The target was an acyl carrier protein from Synechococcaceae.

Target sequence: MGESLPDKQELQDRLIEILHRISGADPSTIKPESLLMEDIGIDSLGFYEILIEADTSFGIRIKEEDLLKFRTVADIQSHLESLDIQPTHAETT

Starting nanobody, numbered sequentially along the chain: QVQLQESGGGVVGPGGSLRLACAFSGRGLSVKIAAWFRQTPGEERDFVAAIGSDGDGTSYGDFVEGRFTITRDNAKNTVNLQMNFLKPEDTADYYCAAYIRRPGRPAYTYWGQGTQVTVSS

Backbone model:
Amino acid sequence: MGESLPDKQELQDRLIEILHRISGADPSTIKPESLLMEDIGIDSLGFYEILIEADTSFGIRIKEEDLLKFRTVADIQSHLESLDIQPTHAETT
Amino acid sequence: QVQLQESGGGVVGPGGSLRLACAFSGRGLSVKIAAWFRQTPGEERDFVAAIGSDGDGTSYGDFVEGRFTITRDNAKNTVNLQMNFLKPEDTADYYCAAYIRRPGRPAYTYWGQGTQVTVSS
Repeated sequence: MGESLPDKQELQDRLIEILHRISGADPSTIKPESLLMEDIGIDSLGFYEILIEADTSFGIRIKEEDLLKFRTVADIQSHLESLDIQPTHAETT
Repeated sequence: QVQLQESGGGVVGPGGSLRLACAFSGRGLSVKIAAWFRQTPGEERDFVAAIGSDGDGTSYGDFVEGRFTITRDNAKNTVNLQMNFLKPEDTADYYCAAYIRRPGRPAYTYWGQGTQVTVSS
């Protein structure tokens, strides 16, 4: 099996909590389309907190070059899902 | 009032070592992440290293290649960068930064004024 995280919805909920802790933004206002800088208010160093949290919370290493391309919450979610942290819907062979 | 103060820069020969320190000052600070960046004239700042609030998570820029180590001493309110096997391309101004939550406010990034590292033969 190998999966160590909950399904896609739980991953999204955890991500929203992380973004709340980083930025102070109200979790109820954080949407997949929310812009990390303009809507949520994560500043330049705040992006690197995302990198640290991905490693410590999910065991995922995000490269800085990929981190700096993220614009929205959905960008982070999609990146995390593309790494071997899948919900119960395992990819087909 | 939040201030970050770097120290430890200087001139060293290739292959040498330096230890940078960054001290945080202020009351009631919740220092989240701390980091080092570097900049050469006319270029954007390069990410060097970052360390999480409890010292558990670290991340390094690719050019570091295992030569630098970031550490954090919460008892001394400092973050240090041990730099080994220095190369001429490591010559830059090195800036400490910290993502700090003050009581009743969102967290913000604060920057030090920089310390020069020069690696020359």

All structures and binding effects described here were predicted by computer, and none was measured.

## Ala97Phe and Tyr108Val

The predicted outcome of Ala97Phe with Tyr108Val, both in the binder's CDR3, was a loss of binding. Neither this variant nor the starting design could be placed reliably on the target, so no contacts explained the loss. The starting design remained the incumbent, the best design so far.

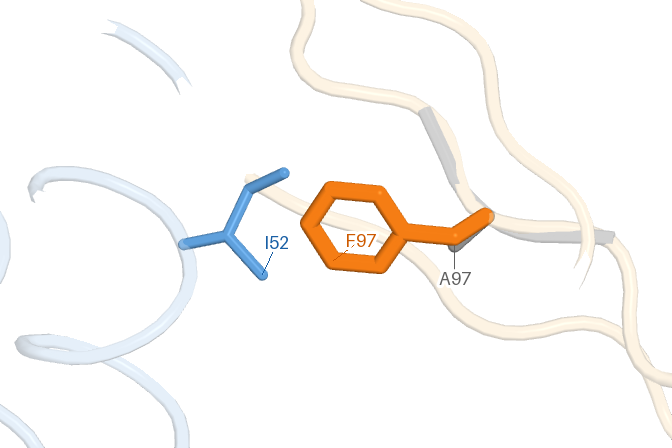
Ala97Phe near target Ile52, with the old binder laid onto the new pose, the old side chain in gray, the new in orange and target residues in blue. The close-ups each come from a single predicted structure, whose polar contacts are dashed; only those that persist from model to model count as bonds in the text.

## Ala50Thr and Tyr99Leu

When the binder carried Ala50Thr in CDR2 and Tyr99Leu in CDR3, its predicted affinity held steady. Adding a hydroxyl at one site and exchanging a ring for an aliphatic chain at the other left the binding mode unresolved. Neither replacement was kept.

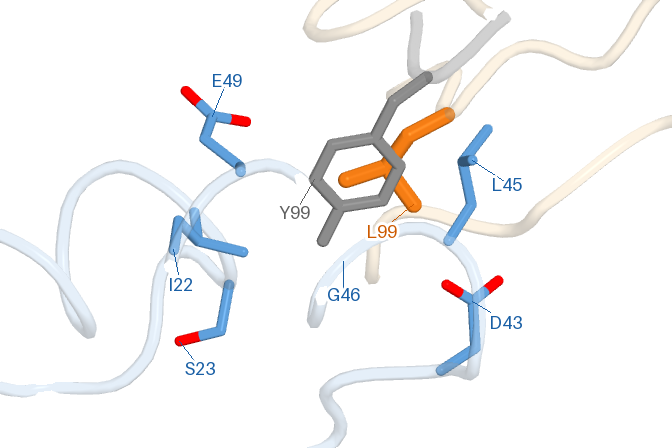
Tyr99Leu with target Ile22, Asp43, Leu45 and Glu49.

## Gly52Ala and Gly57Glu

With Gly52Ala and Gly57Glu in CDR2, computed affinity was essentially unaltered. Replacing glycines generally restricts a loop's freedom, but no dependable pose emerged, and the pair was set aside.

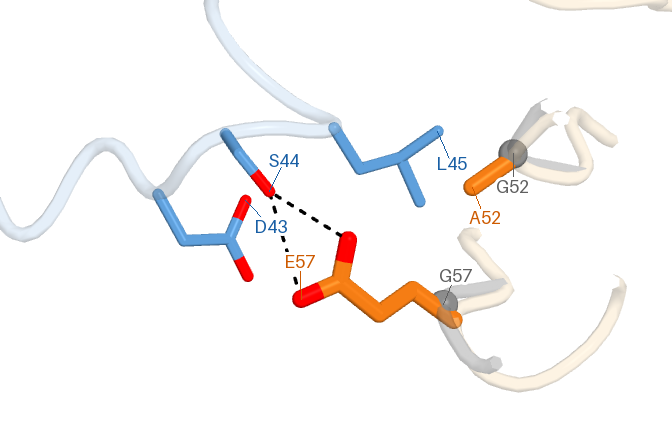
Gly52Ala and Gly57Glu with target Asp43, Ser44 and Leu45, the old binder laid onto the new pose.

## Ile33Leu

Judged against the incumbent, the Ile33Leu variant's modelled hold on the target was neither firmer nor looser. The new CDR1 leucine lay against the target's helical Leu45, Tyr48 and Glu49, whereas the isoleucine had no reliable placement. These contacts brought no clear advantage, and Ile33 stayed.

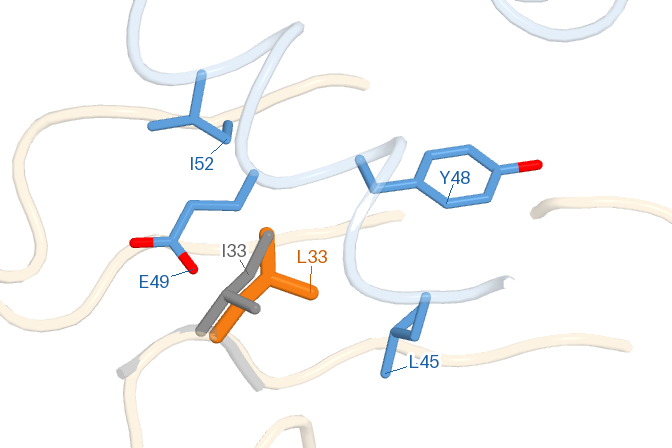
Ile33Leu with target Leu45, Tyr48, Glu49 and Ile52.

## Tyr99Arg and Thr109Ser

Under Tyr99Arg and Thr109Ser in CDR3, interaction with the target was predicted to be strongly favoured. Where the incumbent had no settled pose, Arg99 formed salt bridges with target Asp43 and Glu49, hydrogen-bonded to the backbone of Ile22 and rested on Leu45. Ser109 also hydrogen-bonded to the target's Asp43.

Arginine suited this acidic site because its positively charged guanidinium can donate hydrogen bonds in several directions, while its aliphatic stem can cover a leucine. The variant did not separate the two contributions, and both replacements passed into the new incumbent.

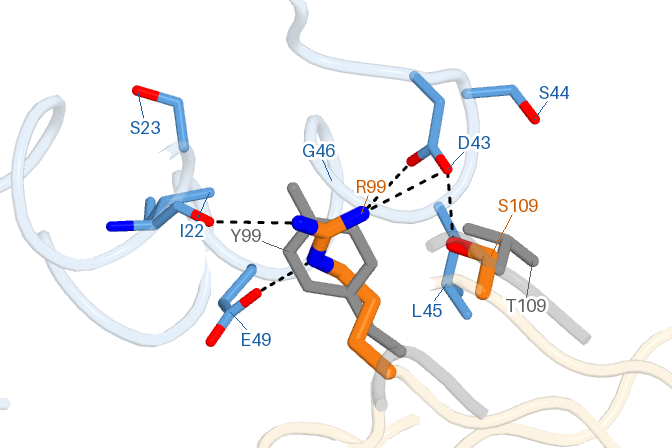
Tyr99Arg and Thr109Ser with target Ile22, Asp43, Leu45 and Glu49.

## Gly57Thr

Gly57Thr came out ahead of the incumbent in the prediction. The CDR2 glycine had only grazed target Ile52 and Thr56. Threonine fitted against Ile52 and Asp55 and hydrogen-bonded to Thr56. Its methyl and hydroxyl groups probably suited a stretch of helix where nonpolar and polar side chains adjoin. The replacement was carried forward.

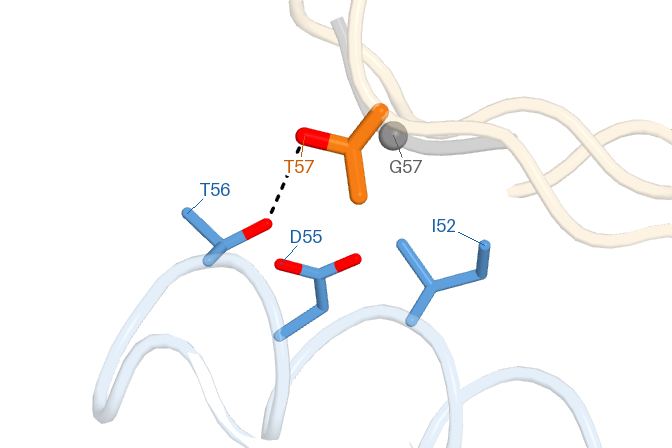
Gly57Thr with target Ile52, Asp55 and Thr56.

## Arg99Tyr

The computed outcome of the reversion Arg99Tyr was a large loss of binding. Tyrosine kept the hydrogen bond to the target's Ile22 backbone and lay against Ile22, Leu45, Gly46 and Glu49, but both salt bridges disappeared. Elsewhere, binder Lys32 met target Glu49, and binder Arg101 hydrogen-bonded to the backbone of target Arg21, without making up the deficit.

Because Ser109 was still present, this variant isolated the value of Arg99, which was retained. Charge pairing appeared to matter more here than broad surface contact.

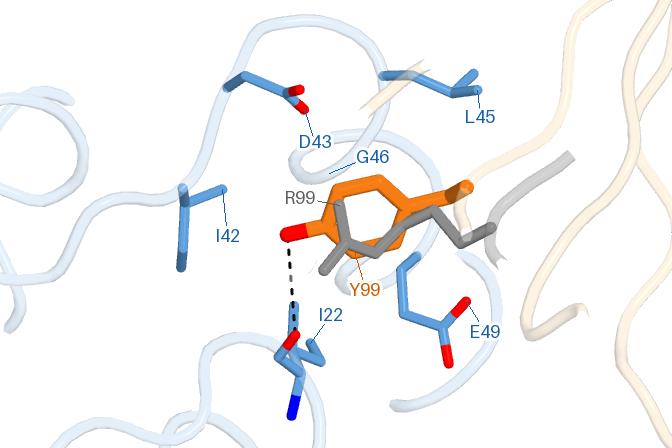
Arg99Tyr with target Ile22, Asp43, Leu45, Gly46 and Glu49.

## Ile33Met and Pro106Asn

When the binder carried Ile33Met in CDR1 and Pro106Asn in CDR3, its predicted affinity rose. Ile33 had touched target Tyr48, Glu49 and Ile52; methionine kept the first two and exchanged Ile52 for Leu45. Asn106 brushed target Ser23 and Gly24, where proline had made no lasting contact.

A flexible, unbranched methionine may have fitted the helix better, or removing proline may have relaxed CDR3. The credit could not be divided, and both joined the incumbent.

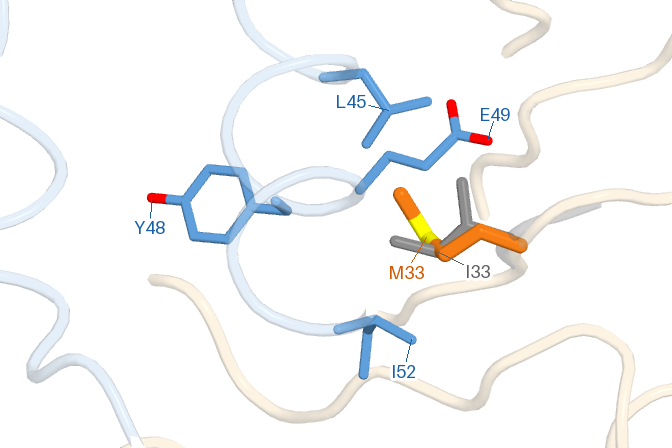
Ile33Met with target Leu45, Tyr48, Glu49 and Ile52.

## Lys32Arg

For Lys32Arg in CDR1, predicted affinity was about unchanged. Lysine had scarcely reached target Glu49, whereas arginine formed a salt bridge with it, leaned on target Arg21 and hydrogen-bonded to that residue's backbone. The added contacts did not explain the flat result, although ordering a long side chain and stripping away its water can offset such gains. Lys32 stayed.

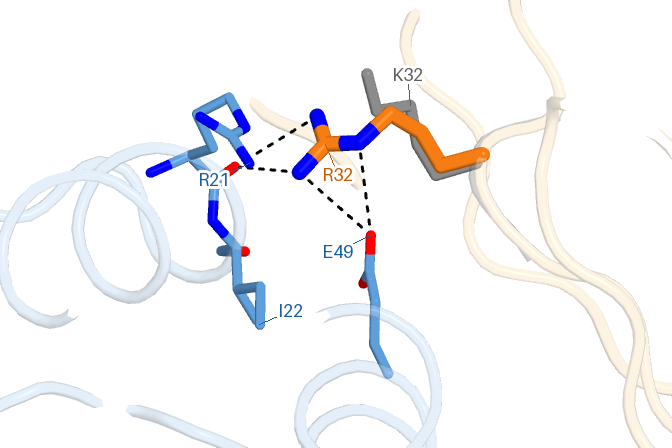
Lys32Arg with target Arg21, Ile22 and Glu49.

## Ser30Thr and Lys32Arg

With Ser30Thr and Lys32Arg together, the modelled hold on the target was much the same as the incumbent's. Neither serine nor threonine at binder position 30 engaged the target steadily. Arg32 again bonded to target Glu49 and the Arg21 backbone without evident benefit, and neither replacement was adopted.

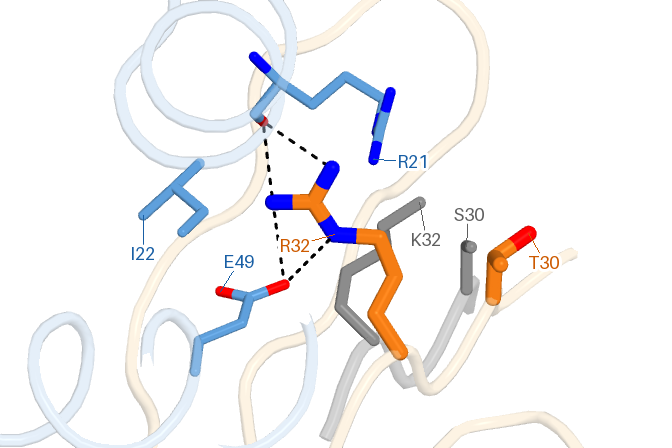
Ser30Thr and Lys32Arg with target Arg21, Ile22 and Glu49.

## Ser109Arg and Tyr110Asn

Under Ser109Arg and Tyr110Asn in CDR3, the computed interaction was strongly disfavoured. Arg109 lay against target Asp43 and Leu45 but lost serine's hydrogen bond to Asp43. Asn110 gave up tyrosine's faint touch on Leu45, while binder Arg99 gained contact with target Ile22.

A bulky residue may have been a poor substitute for a short hydrogen-bond donor, though losing the aromatic ring could also have unsettled the loop. The pair was discarded.

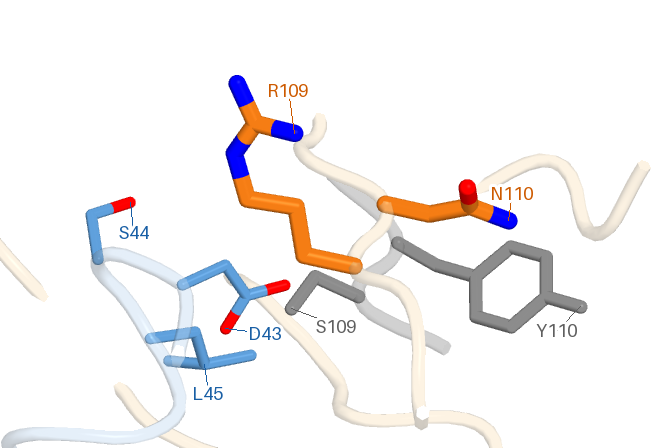
Ser109Arg and Tyr110Asn with target Asp43, Ser44 and Leu45.

## Ile51Val and Asn106Thr

Ile51Val in CDR2 with Asn106Thr in CDR3 was predicted to come out level with the incumbent. Valine, like isoleucine, only skimmed target Ile52. Threonine kept asparagine's light contact with target Ser23 and Gly24 and extended it to Ile22. Such marginal positions seemed tolerant of modest changes, and the incumbent stood.

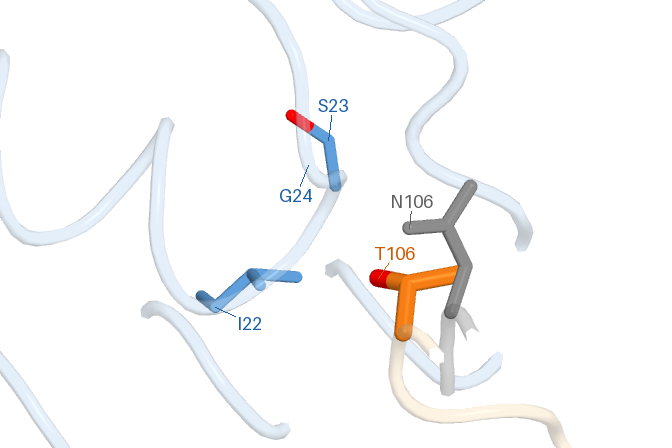
Asn106Thr with target Ile22, Ser23 and Gly24.

## Ser59Thr and Arg99Asn

The predicted outcome of Ser59Thr in CDR2 with Arg99Asn in CDR3 was a steep fall in binding. Ser59 had grazed target Leu51, Ile52 and Arg61, and threonine grazed only Ile52. Short, neutral Asn99 lost both salt bridges and the backbone hydrogen bond, keeping only slight contact with target Ile22, Leu45 and Glu49. Given the earlier tyrosine reversion, losing arginine was the likelier cause. Neither replacement was kept.

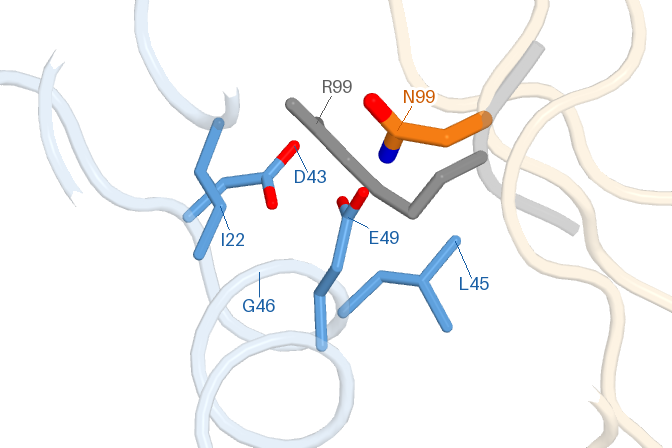
Arg99Asn with target Ile22, Asp43, Leu45 and Glu49.

## Thr57Ser and Ser59Leu

When CDR2 carried Thr57Ser and Ser59Leu, modelled affinity fell. Ser57 preserved the hydrogen bond to target Thr56 and the contact with Ile52, but no longer met Asp55. Leu59 settled against target Leu51 and lost serine's light contacts with Ile52 and Arg61. Either the missing methyl at 57 or the added bulk at 59 could have been responsible, and the incumbent was retained.

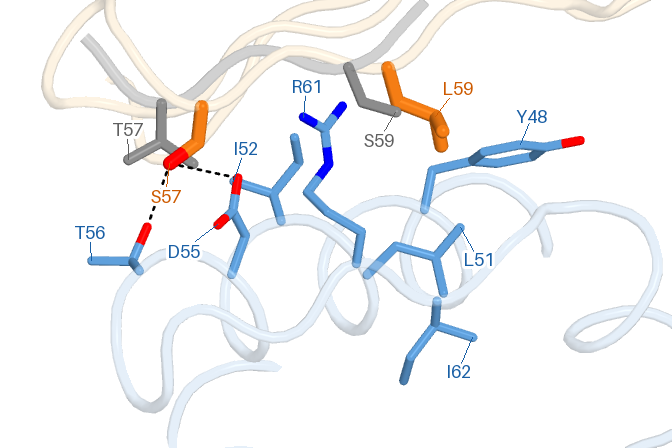
Thr57Ser and Ser59Leu with target Leu51, Ile52, Asp55, Thr56 and Arg61.

## Arg99Ile and Ser109Arg

With Arg99Ile and Ser109Arg, predicted affinity was severely compromised. Ile99 still covered target Leu45 and Glu49 but made none of arginine's polar bonds. Arg109 formed a salt bridge with target Asp43 in place of serine's hydrogen bond. Moving the positive charge thus failed to rescue the interface, probably because from position 109 it reached neither Glu49 nor the Ile22 backbone. Both replacements were dropped.

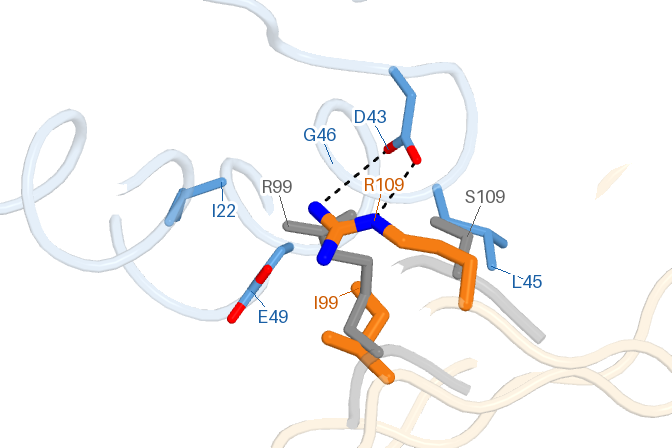
Arg99Ile and Ser109Arg with target Ile22, Asp43, Leu45 and Glu49.

## Met33Val

Judged against the incumbent, the Met33Val variant's computed hold was looser. Methionine had spanned target Leu45, Tyr48 and Glu49, while valine reached only Glu49. The shorter side chain apparently left the hydrophobic part of this patch less well covered, and Met33 stayed.

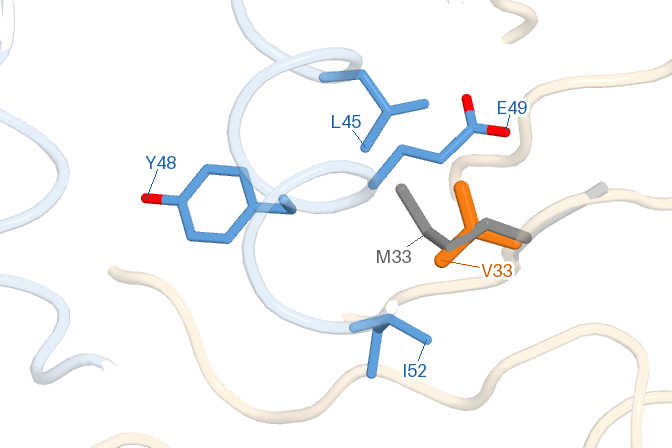
Met33Val with target Leu45, Tyr48, Glu49 and Ile52.

## Asp56Val

Under Asp56Val in CDR2, the predicted interaction was largely unaffected. Neither side chain made a persistent target contact, which probably explained why removing a negative charge mattered little even against an acidic protein. Asp56 was retained.

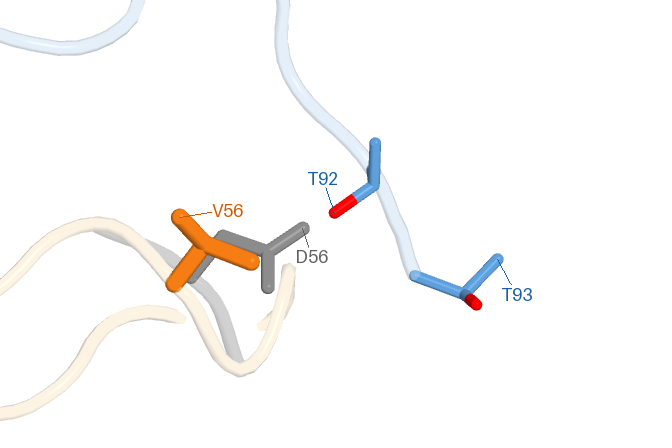
Asp56Val with target Thr92 and Thr93.

## Lys32Arg and Ala97Asn

Lys32Arg with Ala97Asn came out far behind the incumbent in the prediction. Arg32 formed salt bridges with target Glu49 and Glu53 and bonded to the Arg21 backbone, but also approached that residue's like charge. Ala97 had sat snugly on target Leu45, which asparagine only brushed. Binder Met33 lost Leu45 too, while Arg99 gained contact with target Gly46.

Since Lys32Arg alone had made little difference, suspicion fell mainly on Asn97, a larger, polar group beside a hydrophobic contact. Neither replacement was adopted.

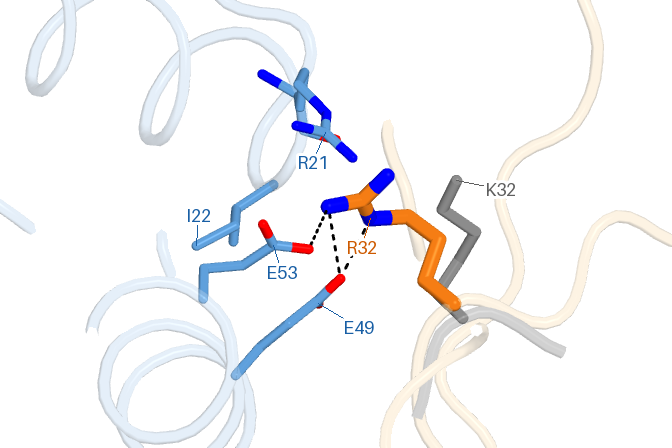
Lys32Arg with target Arg21, Ile22, Glu49 and Glu53.

## The final design and the target's preferences

The best design overall carried Ile33Met, Gly57Thr, Tyr99Arg, Pro106Asn and Thr109Ser. It had a confidently modelled interface and was predicted to bind far better than the starting nanobody.

Final sequence: QVQLQESGGGVVGPGGSLRLACAFSGRGLSVKMAAWFRQTPGEERDFVAAIGSDGDTTSYGDFVEGRFTITRDNAKNTVNLQMNFLKPEDTADYYCAARIRRPGRNAYSYWGQGTQVTVSS

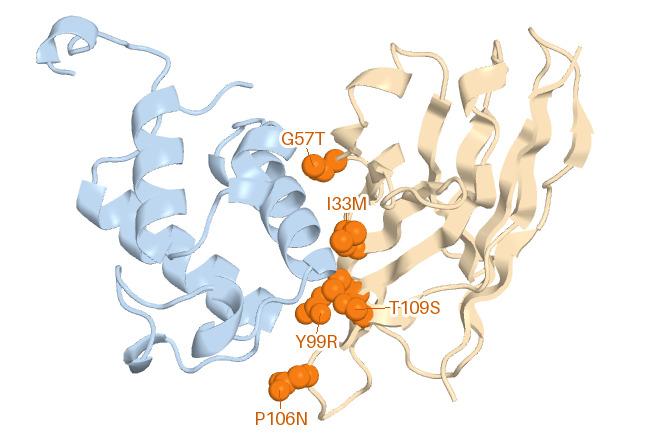
The final complex, with the target in pale blue, the binder in pale orange and side chains that differ from the start as orange spheres.

Above all, the predictions favoured arginine at binder position 99, joining target Asp43, Glu49 and the Ile22 backbone. Beside it they favoured a small hydroxyl-bearing residue at 109, bonded to Asp43. At binder position 57, threonine supplied both packing and a hydrogen bond along the target's Ile52, Asp55 and Thr56.

The modelled hydrophobic centre was target Leu45, enclosed by a long nonpolar side chain at binder position 33, a small alanine at 97, and framework Phe37 and Trp111. Binder Phe37 also met target Tyr48, Phe47 met Tyr48 and Glu64, and Ala50 met Ile52. The three framework residues were never varied, so their importance was inferred from contacts alone.

The predictions argued against neutral replacements for Arg99 and against shortening Met33 to valine. Less directly, from paired replacements, they discouraged bulk or polarity at 97 and arginine at 109. The changes tried at binder positions 30, 32, 51 and 56, and threonine at 106, offered little predicted gain, even when they added a salt bridge.